# A minibinder against a flavin reductase from Clostridiales bacterium

The surface that the binder covers on this flavin reductase combines nonpolar patches with charged loops. One target helix exposes alanine, phenylalanine and valine, while the nearby loops mix arginines with acidic side chains. All structures and binding outcomes described here are computed, not measured.

Target sequence: MKNVAQSELFVQLEKHLSGKGCFLVTGKDQPNFMTIGWATAGIMWGKPVAMVAVRLSRYTHEKLDACKEFTICIPKDGELTKELAFAGVKSGRAFDKAAELNFRYLPAEKTAVPLLDRCSAAYECRVIYETEMHEAHLDPEIVKRFYREGDYHTLYFGEILACHQF

Starting binder sequence: SKYLESLSPEEKEKLEKNKEEEEKEGDVSDYFKEDFNLEARVKKIKKRPDGVRFNQLATLAVIWEQKGKMDELEKALD

The two are predicted to dock like this:
Amino acid sequence: MKNVAQSELFVQLEKHLSGKGCFLVTGKDQPNFMTIGWATAGIMWGKPVAMVAVRLSRYTHEKLDACKEFTICIPKDGELTKELAFAGVKSGRAFDKAAELNFRYLPAEKTAVPLLDRCSAAYECRVIYETEMHEAHLDPEIVKRFYREGDYHTLYFGEILACHQF
Amino acid sequence: SKYLESLSPEEKEKLEKNKEEEEKEGDVSDYFKEDFNLEARVKKIKKRPDGVRFNQLATLAVIWEQKGKMDELEKALD
């Protein structure tokens, strides 16, 4: 596990987010993860920050609200297709996804939230801001396309505490 | 959280309904039942919002590829 600057991971992050996704991990004592395709990384408040979006209905939303830390784990290129698909739909309320998908949790450097094995890179983040979406502030086409049933995402902005290349 | 506590009774009911639907859609065991109706499930998935639809279709594709039945799935998607 090699420490890197967050800027060294952004192309890799975007490539996977625009493809089959990445894993969002949260929860300290009983970690949970899900597949995400909506995230970004950059500079906010003079700090390296990653933002992730989680729908109100997902188990990960409850875990992240309580935990205030998360990790983002990037698959190796062309790998984990089944795992990404299943972690995107299966509920952590009902299933131990790590056991079912043969993942092990690895200790992280800065966060109590662990990393997933079998990945190529990771971000370790501490939530410093979160906000709810408001329909009136969204482009109506976005509401029609993604939110016609409601269930908006919460946006979590995490200070990036460490980045790793494996 | 304070946001969740601030929701109206209607908003809380809708949130609970969305959680129930999320749990049902995450249960992939139905795909392995002998009486599973692929065409009906594809119809249901196509009506879902983007994002949710993508996730459900990705899972369905993985399973049907593992079954060796991608032609069946492609036909149902038409």

The helical, 78-residue binder lays its second helix against target Leu56, Arg58 and Arg93, and its fifth against target Phe86 and Val89. The loop before the fifth helix meets target Arg145, Phe146, Arg148 and Glu149. Each trial makes replacements in the binder, starting from the best design so far and judged against it.

## Trial 1: E22R and R48K

For binding the target, E22R with R48K is predicted to be strongly detrimental. Binder Glu22 forms salt bridges with target Arg58 and Arg93, and binder Arg48 forms one with target Glu149. An arginine at position 22 plausibly turns attraction into repulsion, but the variant has no reliable pose to confirm this. The starting design stays.

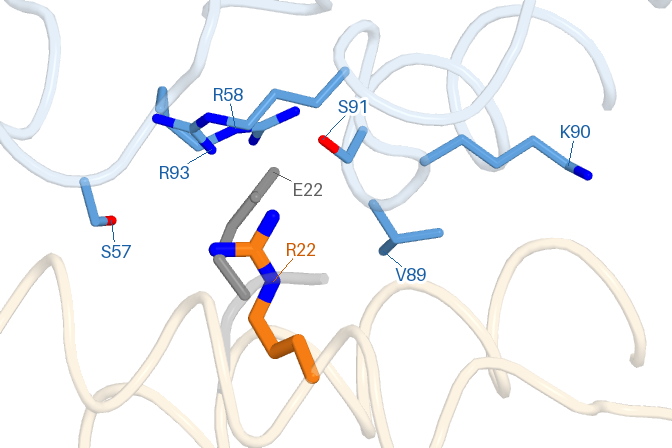
E22R is overlaid on the earlier pose, with the old side chain gray, the new one orange, and target residues including Arg58, Ser91 and Arg93 blue. These views use one predicted model apiece and draw its polar contacts as dashes; a bond that most other predictions lack is treated as absent in the text.

## Trial 2: K19Y, V28S and D50M

The computed verdict on K19Y, V28S and D50M is a large loss. Binder Lys19 pairs with target Glu62 and binder Asp50 with target Arg145, while binder Val28 only grazes target Lys90. The variant cannot be placed with confidence, but removing the charges behind these salt bridges is a likely cost. The replacements are dropped.

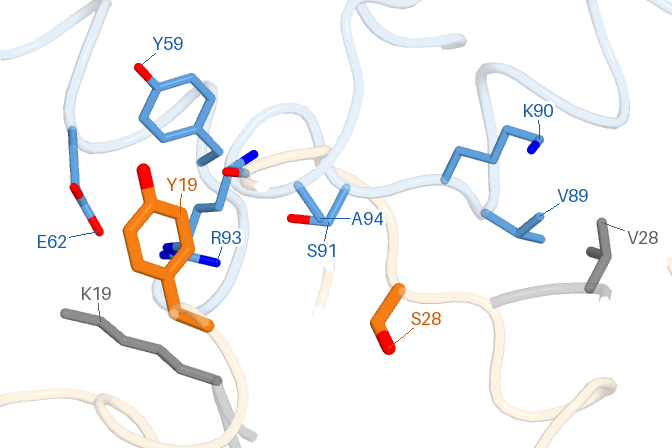
K19Y and V28S are overlaid on the earlier pose, with target Glu62, Lys90 and Arg93.

## Trial 3: Y3R and T59W

Against the best design so far, the Y3R and T59W variant is predicted to be much the weaker binder and is set aside. Binder Tyr3 rests on target Leu56 and Glu132. Binder Thr59 hydrogen-bonds to the backbone of target Ala85 and fits against Phe86 and Val89. Tryptophan may be too bulky for that niche, although the new contacts are unresolved.

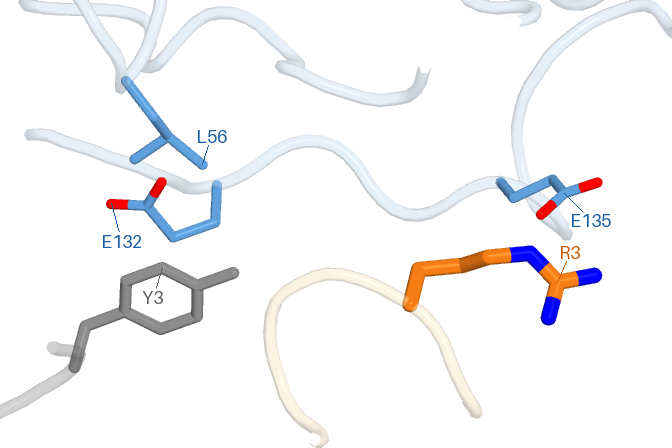
Y3R is overlaid on the earlier pose, with target Leu56, Glu132 and Glu135.

## Trial 4: K19H, V28Y and K47F

With K19H, V28Y and K47F, predicted binding weakens sharply, and none is kept. Histidine, short and mostly neutral, is unlikely to preserve the salt bridge from binder Lys19 to target Glu62. Binder Val28 lies near target Lys90, and binder Lys47 holds target Arg148 through its backbone. Without a dependable pose, the effect of aromatic rings at these positions is unknown.

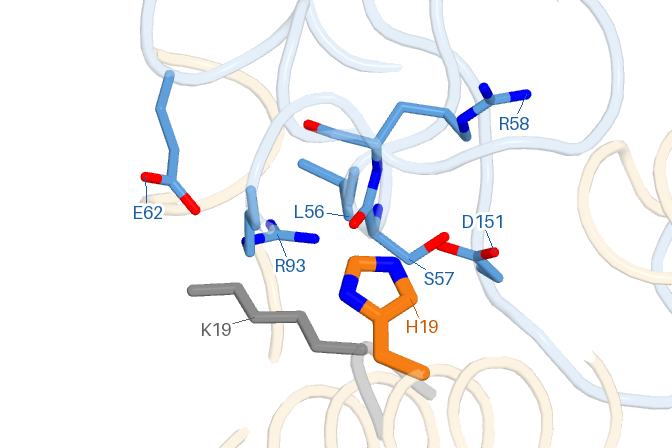
K19H is overlaid on the earlier pose, with target Ser57, Glu62 and Arg93.

## Trial 5: E22Q and I63Y

As far as predicted binding goes, E22Q with I63Y is detrimental. Glutamine keeps the shape of binder Glu22 but lacks its charge for target Arg58 and Arg93. Tyrosine adds bulk where binder Ile63 meets target Phe86. Either could be responsible, and the variant's placement is uncertain. Both are discarded.

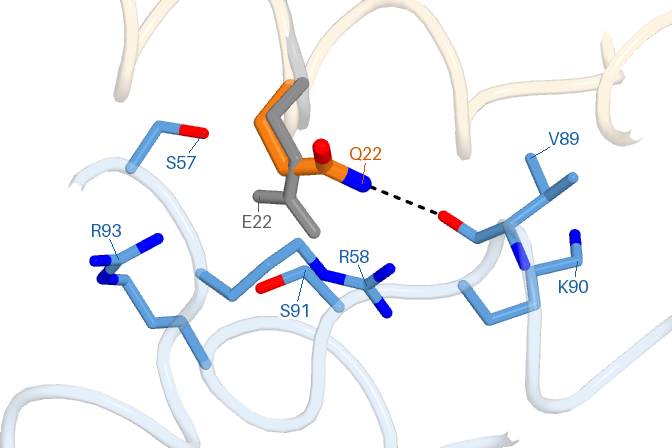
E22Q is shown with target Arg58, Ser91 and Arg93.

## Trial 6: E22K and D50H

For E22K and D50H, the predicted verdict is a heavy loss, so the starting design stands. The binder gives up the carboxylates facing target Arg58, Arg93 and Arg145. No trustworthy pose emerges, but a poorer charge match is a reasonable inference.

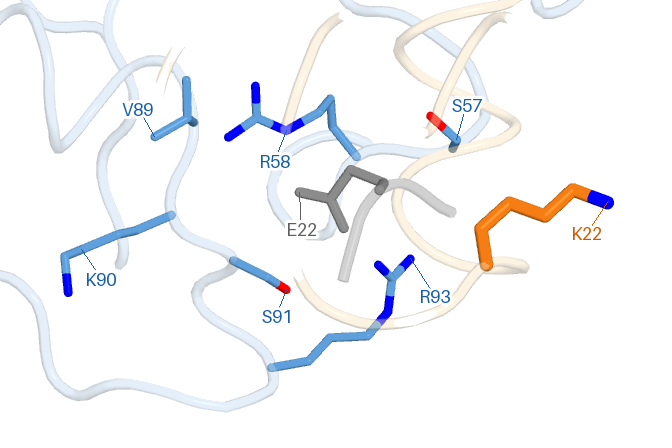
E22K is overlaid on the earlier pose, with target Arg58, Ser91 and Arg93.

## Trial 7: E22T and T59W

The E22T and T59W variant is expected to bind far more weakly than the best design so far and is not kept. Threonine cannot reproduce the salt bridges of binder Glu22, and tryptophan removes the binder hydroxyl that reaches target Ala85. This variant and the earlier one with T59W both lack a settled pose, which casts suspicion on tryptophan without isolating it.

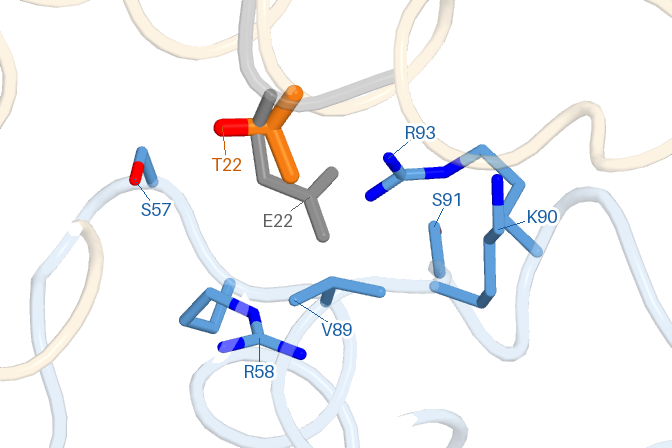
E22T is shown with target Arg58, Ser91 and Arg93.

## Trial 8: G26A and I63S

With G26A and I63S, modelled binding falls steeply, and both are dropped. Binder Gly26 skims target Val89, Lys90 and Phe95, where even a methyl group might crowd. Serine offers target Phe86 much less nonpolar surface than binder Ile63 does. The new pose is too uncertain to support either explanation.

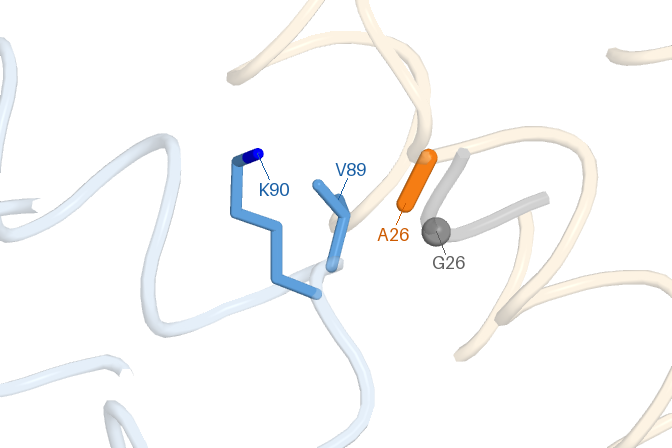
G26A is overlaid on the earlier pose, with target Val89 and Lys90.

## Trial 9: K47Y and R53H

K47Y with R53H is computed to be highly detrimental to binding, leaving the starting design in place. Binder Lys47 bonds to target Arg148 through its backbone, which tyrosine could also do, and replacing binder Arg53 should ease repulsion from that same arginine. These contacts do not explain the loss, and no new ones can be reliably assigned.

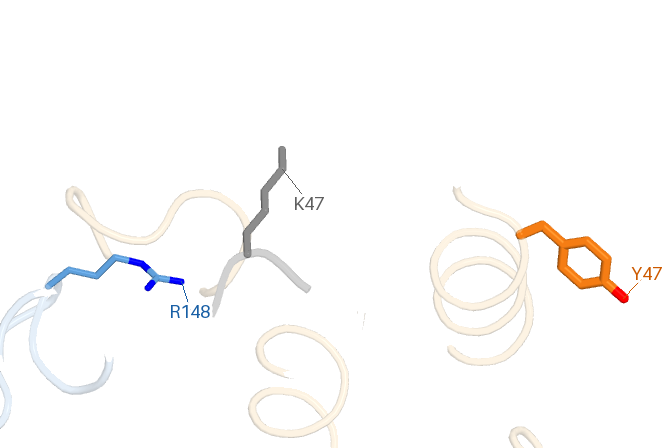
K47Y is overlaid on the earlier pose, with target Arg148.

## Trial 10: F54R and N55M

The computed verdict on F54R and N55M is a gain. Binder Asn55 only brushes target Gly88 and Val89, whereas methionine settles against Thr35, Ala85 and Gly88. Binder Phe54 has no lasting contact, and its replacement sits near the like charge of target Arg145. Elsewhere, binder Lys14 bonds to the backbone of target Glu149, and binder Gln56 meets target Val89. Methionine's flexible, nonpolar reach seems the likelier benefit, though it is not tested alone. Both replacements are carried forward.

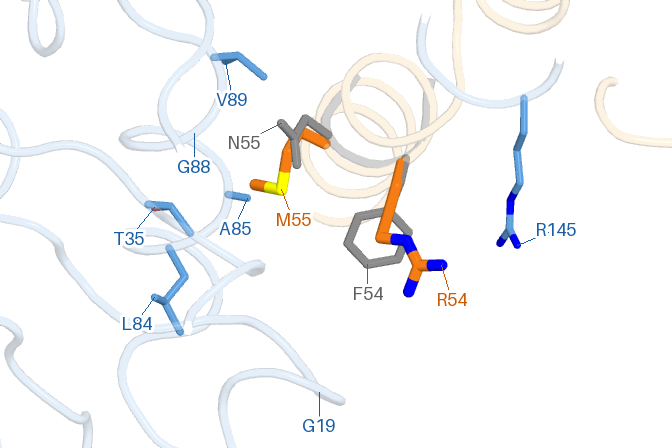
N55M and F54R are shown with target Thr35, Ala85, Gly88 and Arg145.

## Trial 11: N18K and Q66E

Compared with the best design so far, the N18K and Q66E variant is predicted to be the stronger binder. Binder Lys18 retains asparagine's contact with target Asp151 and adds a salt bridge to target Glu149. Binder Glu66 turns a glancing contact with target Lys82 into another salt bridge. Binder Leu4 also reaches target His61, while binder Lys14 loses its hydrogen bond. Complementary charge plausibly explains the gain, and both replacements are kept.

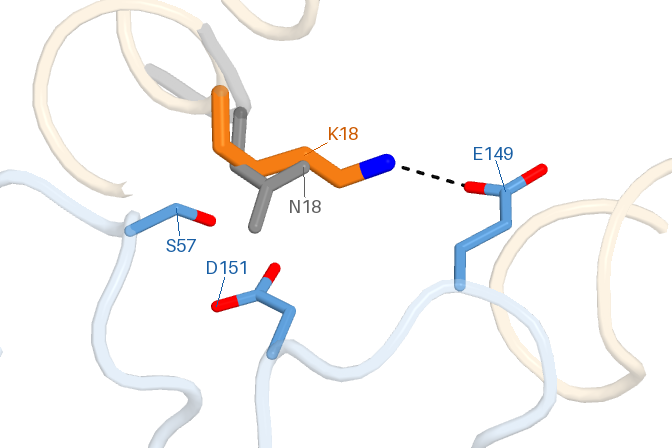
N18K is shown with target Ser57, Glu149 and Asp151.

## Trial 12: L15F and E22H

With L15F and E22H, predicted binding weakens. In the best design so far, binder Glu22 no longer makes its original salt bridges and lies near the acidic target residues Glu149 and Asp151. Histidine instead leans on target Arg58 and hydrogen-bonds to it. However, binder Phe15 keeps only target Leu56, losing leucine's contact with Ser57, and binder Leu4 and Lys18 lose their contacts. The larger ring may disturb the helix's seating. The pair is rejected.

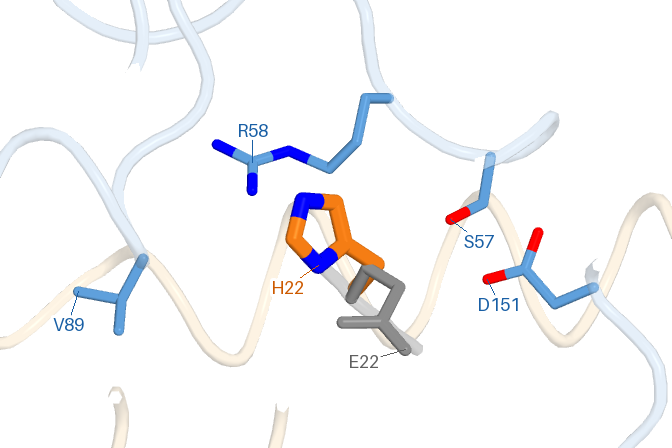
E22H is shown with target Ser57, Arg58 and Asp151.

## Trial 13: E22H, R48K and E74K

For predicted binding, E22H with R48K and E74K is beneficial, and all three are carried forward. Binder His22 lies against target Arg58 and Ser91, removing a negative charge near Glu149 and Asp151. Binder Lys48 keeps the backbone bond to target Arg148 but loses the salt bridge to Glu149, and binder position 74 stays off the interface.

Binder Lys19 and Gln56 lose some packing, and binder Glu21 approaches the like charge of target Glu149. Histidine may outweigh these costs, which would point to L15F in the previous trial, but neither trial isolates it.

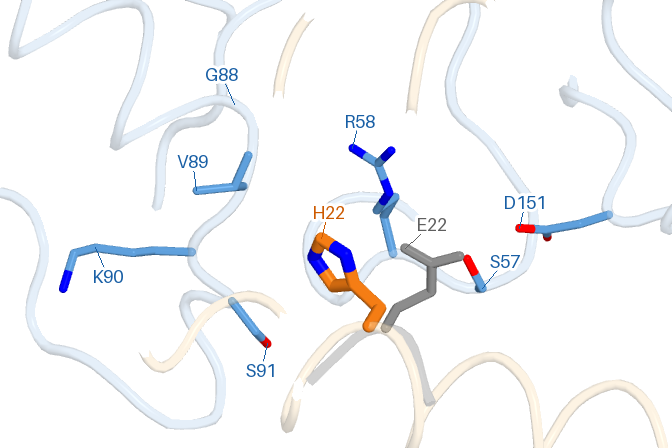
E22H is shown with target Arg58, Ser91 and Asp151.

## Trial 14: K46E and D50E

For K46E and D50E, the predicted verdict is roughly neutral, and neither is adopted. Binder Glu50 preserves aspartate's salt bridge and backbone pairing with target Arg145 and its packing against Phe146, losing only a backbone bond to target Arg55. Binder position 46 gives up a marginal contact with target Arg148. Either acid appears to serve at position 50.

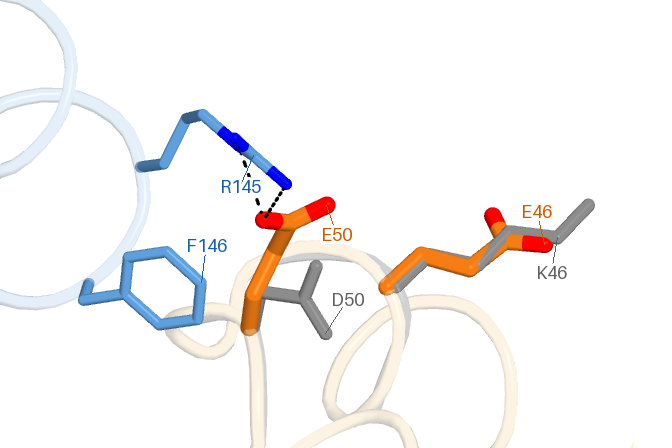
D50E and K46E are shown with target Arg145 and Phe146.

## Trial 15: A58R and E66D

The A58R and E66D variant is modelled as a far weaker binder than the best design so far and is discarded. Binder Asp66, a methylene shorter than glutamate, loses the salt bridge to target Lys82. Binder Ala58 lightly touches target Ala85, whereas arginine extends to target Lys20 and the backbone of Gly19. Contacts from binder Ser1 to target Asp65 and from binder Asp27 to target Phe95 also vanish, suggesting a wider shift.

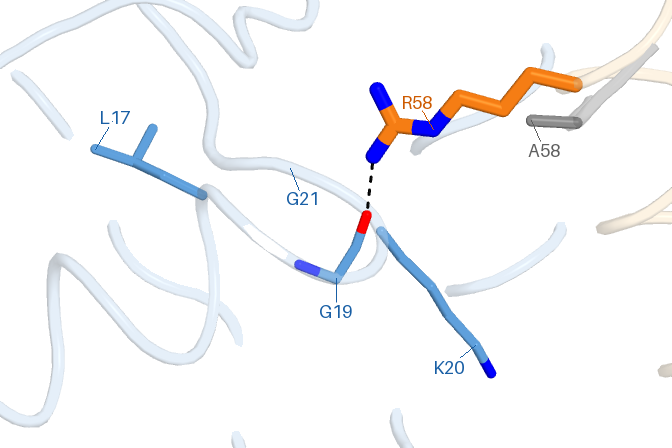
A58R is shown with target Gly19 and Lys20, with the old binder overlaid on the new pose.

## Trial 16: K46L, Q56P and I63V

With K46L, Q56P and I63V, computed binding weakens, and none is retained. Binder Val63 still meets target Phe86, binder Pro56 still grazes target Val89, and binder Leu46 loses a faint contact with target Arg148. Binder Pro49, Gly51 and Val52 gain contacts, while binder Ser1 and Lys48 lose hydrogen bonds. Proline, which lacks a backbone NH, may distort the fifth helix and the adjoining loop.

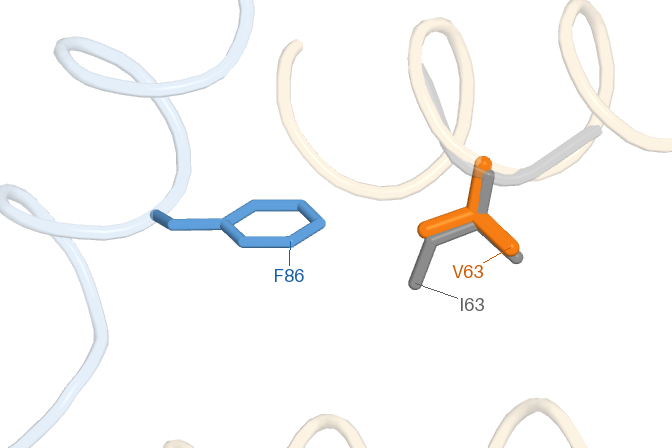
I63V is shown with target Phe86.

## Trial 17: D50S and E66I

D50S with E66I is predicted to be severely detrimental to binding, and both are dropped. Neither new side chain can form the salt bridges that join binder Asp50 to target Arg145 and binder Glu66 to target Lys82. Their loss is the likely cause, although the variant has no credible pose.

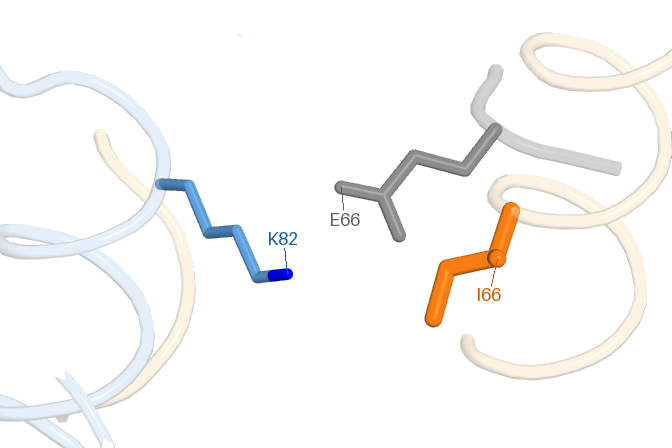
E66I is overlaid on the earlier pose, with target Lys82.

## The resulting design

The best design overall comes from trial 13 and carries N18K, E22H, R48K, F54R, N55M, Q66E and E74K. It is predicted to bind far better than the starting design, with a confidently modelled interface.

Final binder sequence: SKYLESLSPEEKEKLEKKKEEHEKEGDVSDYFKEDFNLEARVKKIKKKPDGVRRMQLATLAVIWEEKGKMDELKKALD

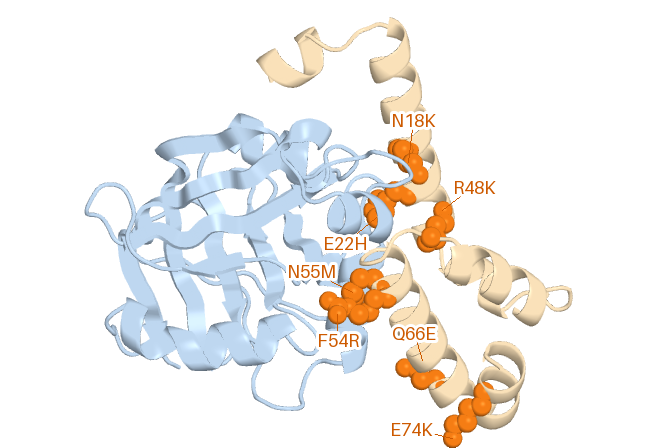
The final complex shows the target in pale blue and the binder in pale orange, with side chains that differ from the start as orange spheres.

## What this target wants from a binder

Because every trial combines replacements, preferences at single positions remain inferences. The predictions favor moderately sized side chains against the target helix bearing Ala85, Phe86 and Val89: nonpolar Met55, Val62 and Ile63 on the binder, with Thr59 supplying a hydrogen bond.

Around that patch they favor matched charges. Binder position 50 takes either acid for target Arg145, position 66 takes glutamate to reach target Lys82, and position 18 takes lysine for target Glu149. Histidine appears to suit binder position 22, between basic and acidic target residues, with binder Tyr3 and Leu15 retained against target Leu56.

The predictions disfavor combinations that put lysine or arginine at binder position 22, remove the acid at 50, shorten or remove the acid at 66, or replace Lys19 with a ring. They also argue against tryptophan at 59, arginine at 58, proline at 56, and serine or tyrosine at 63.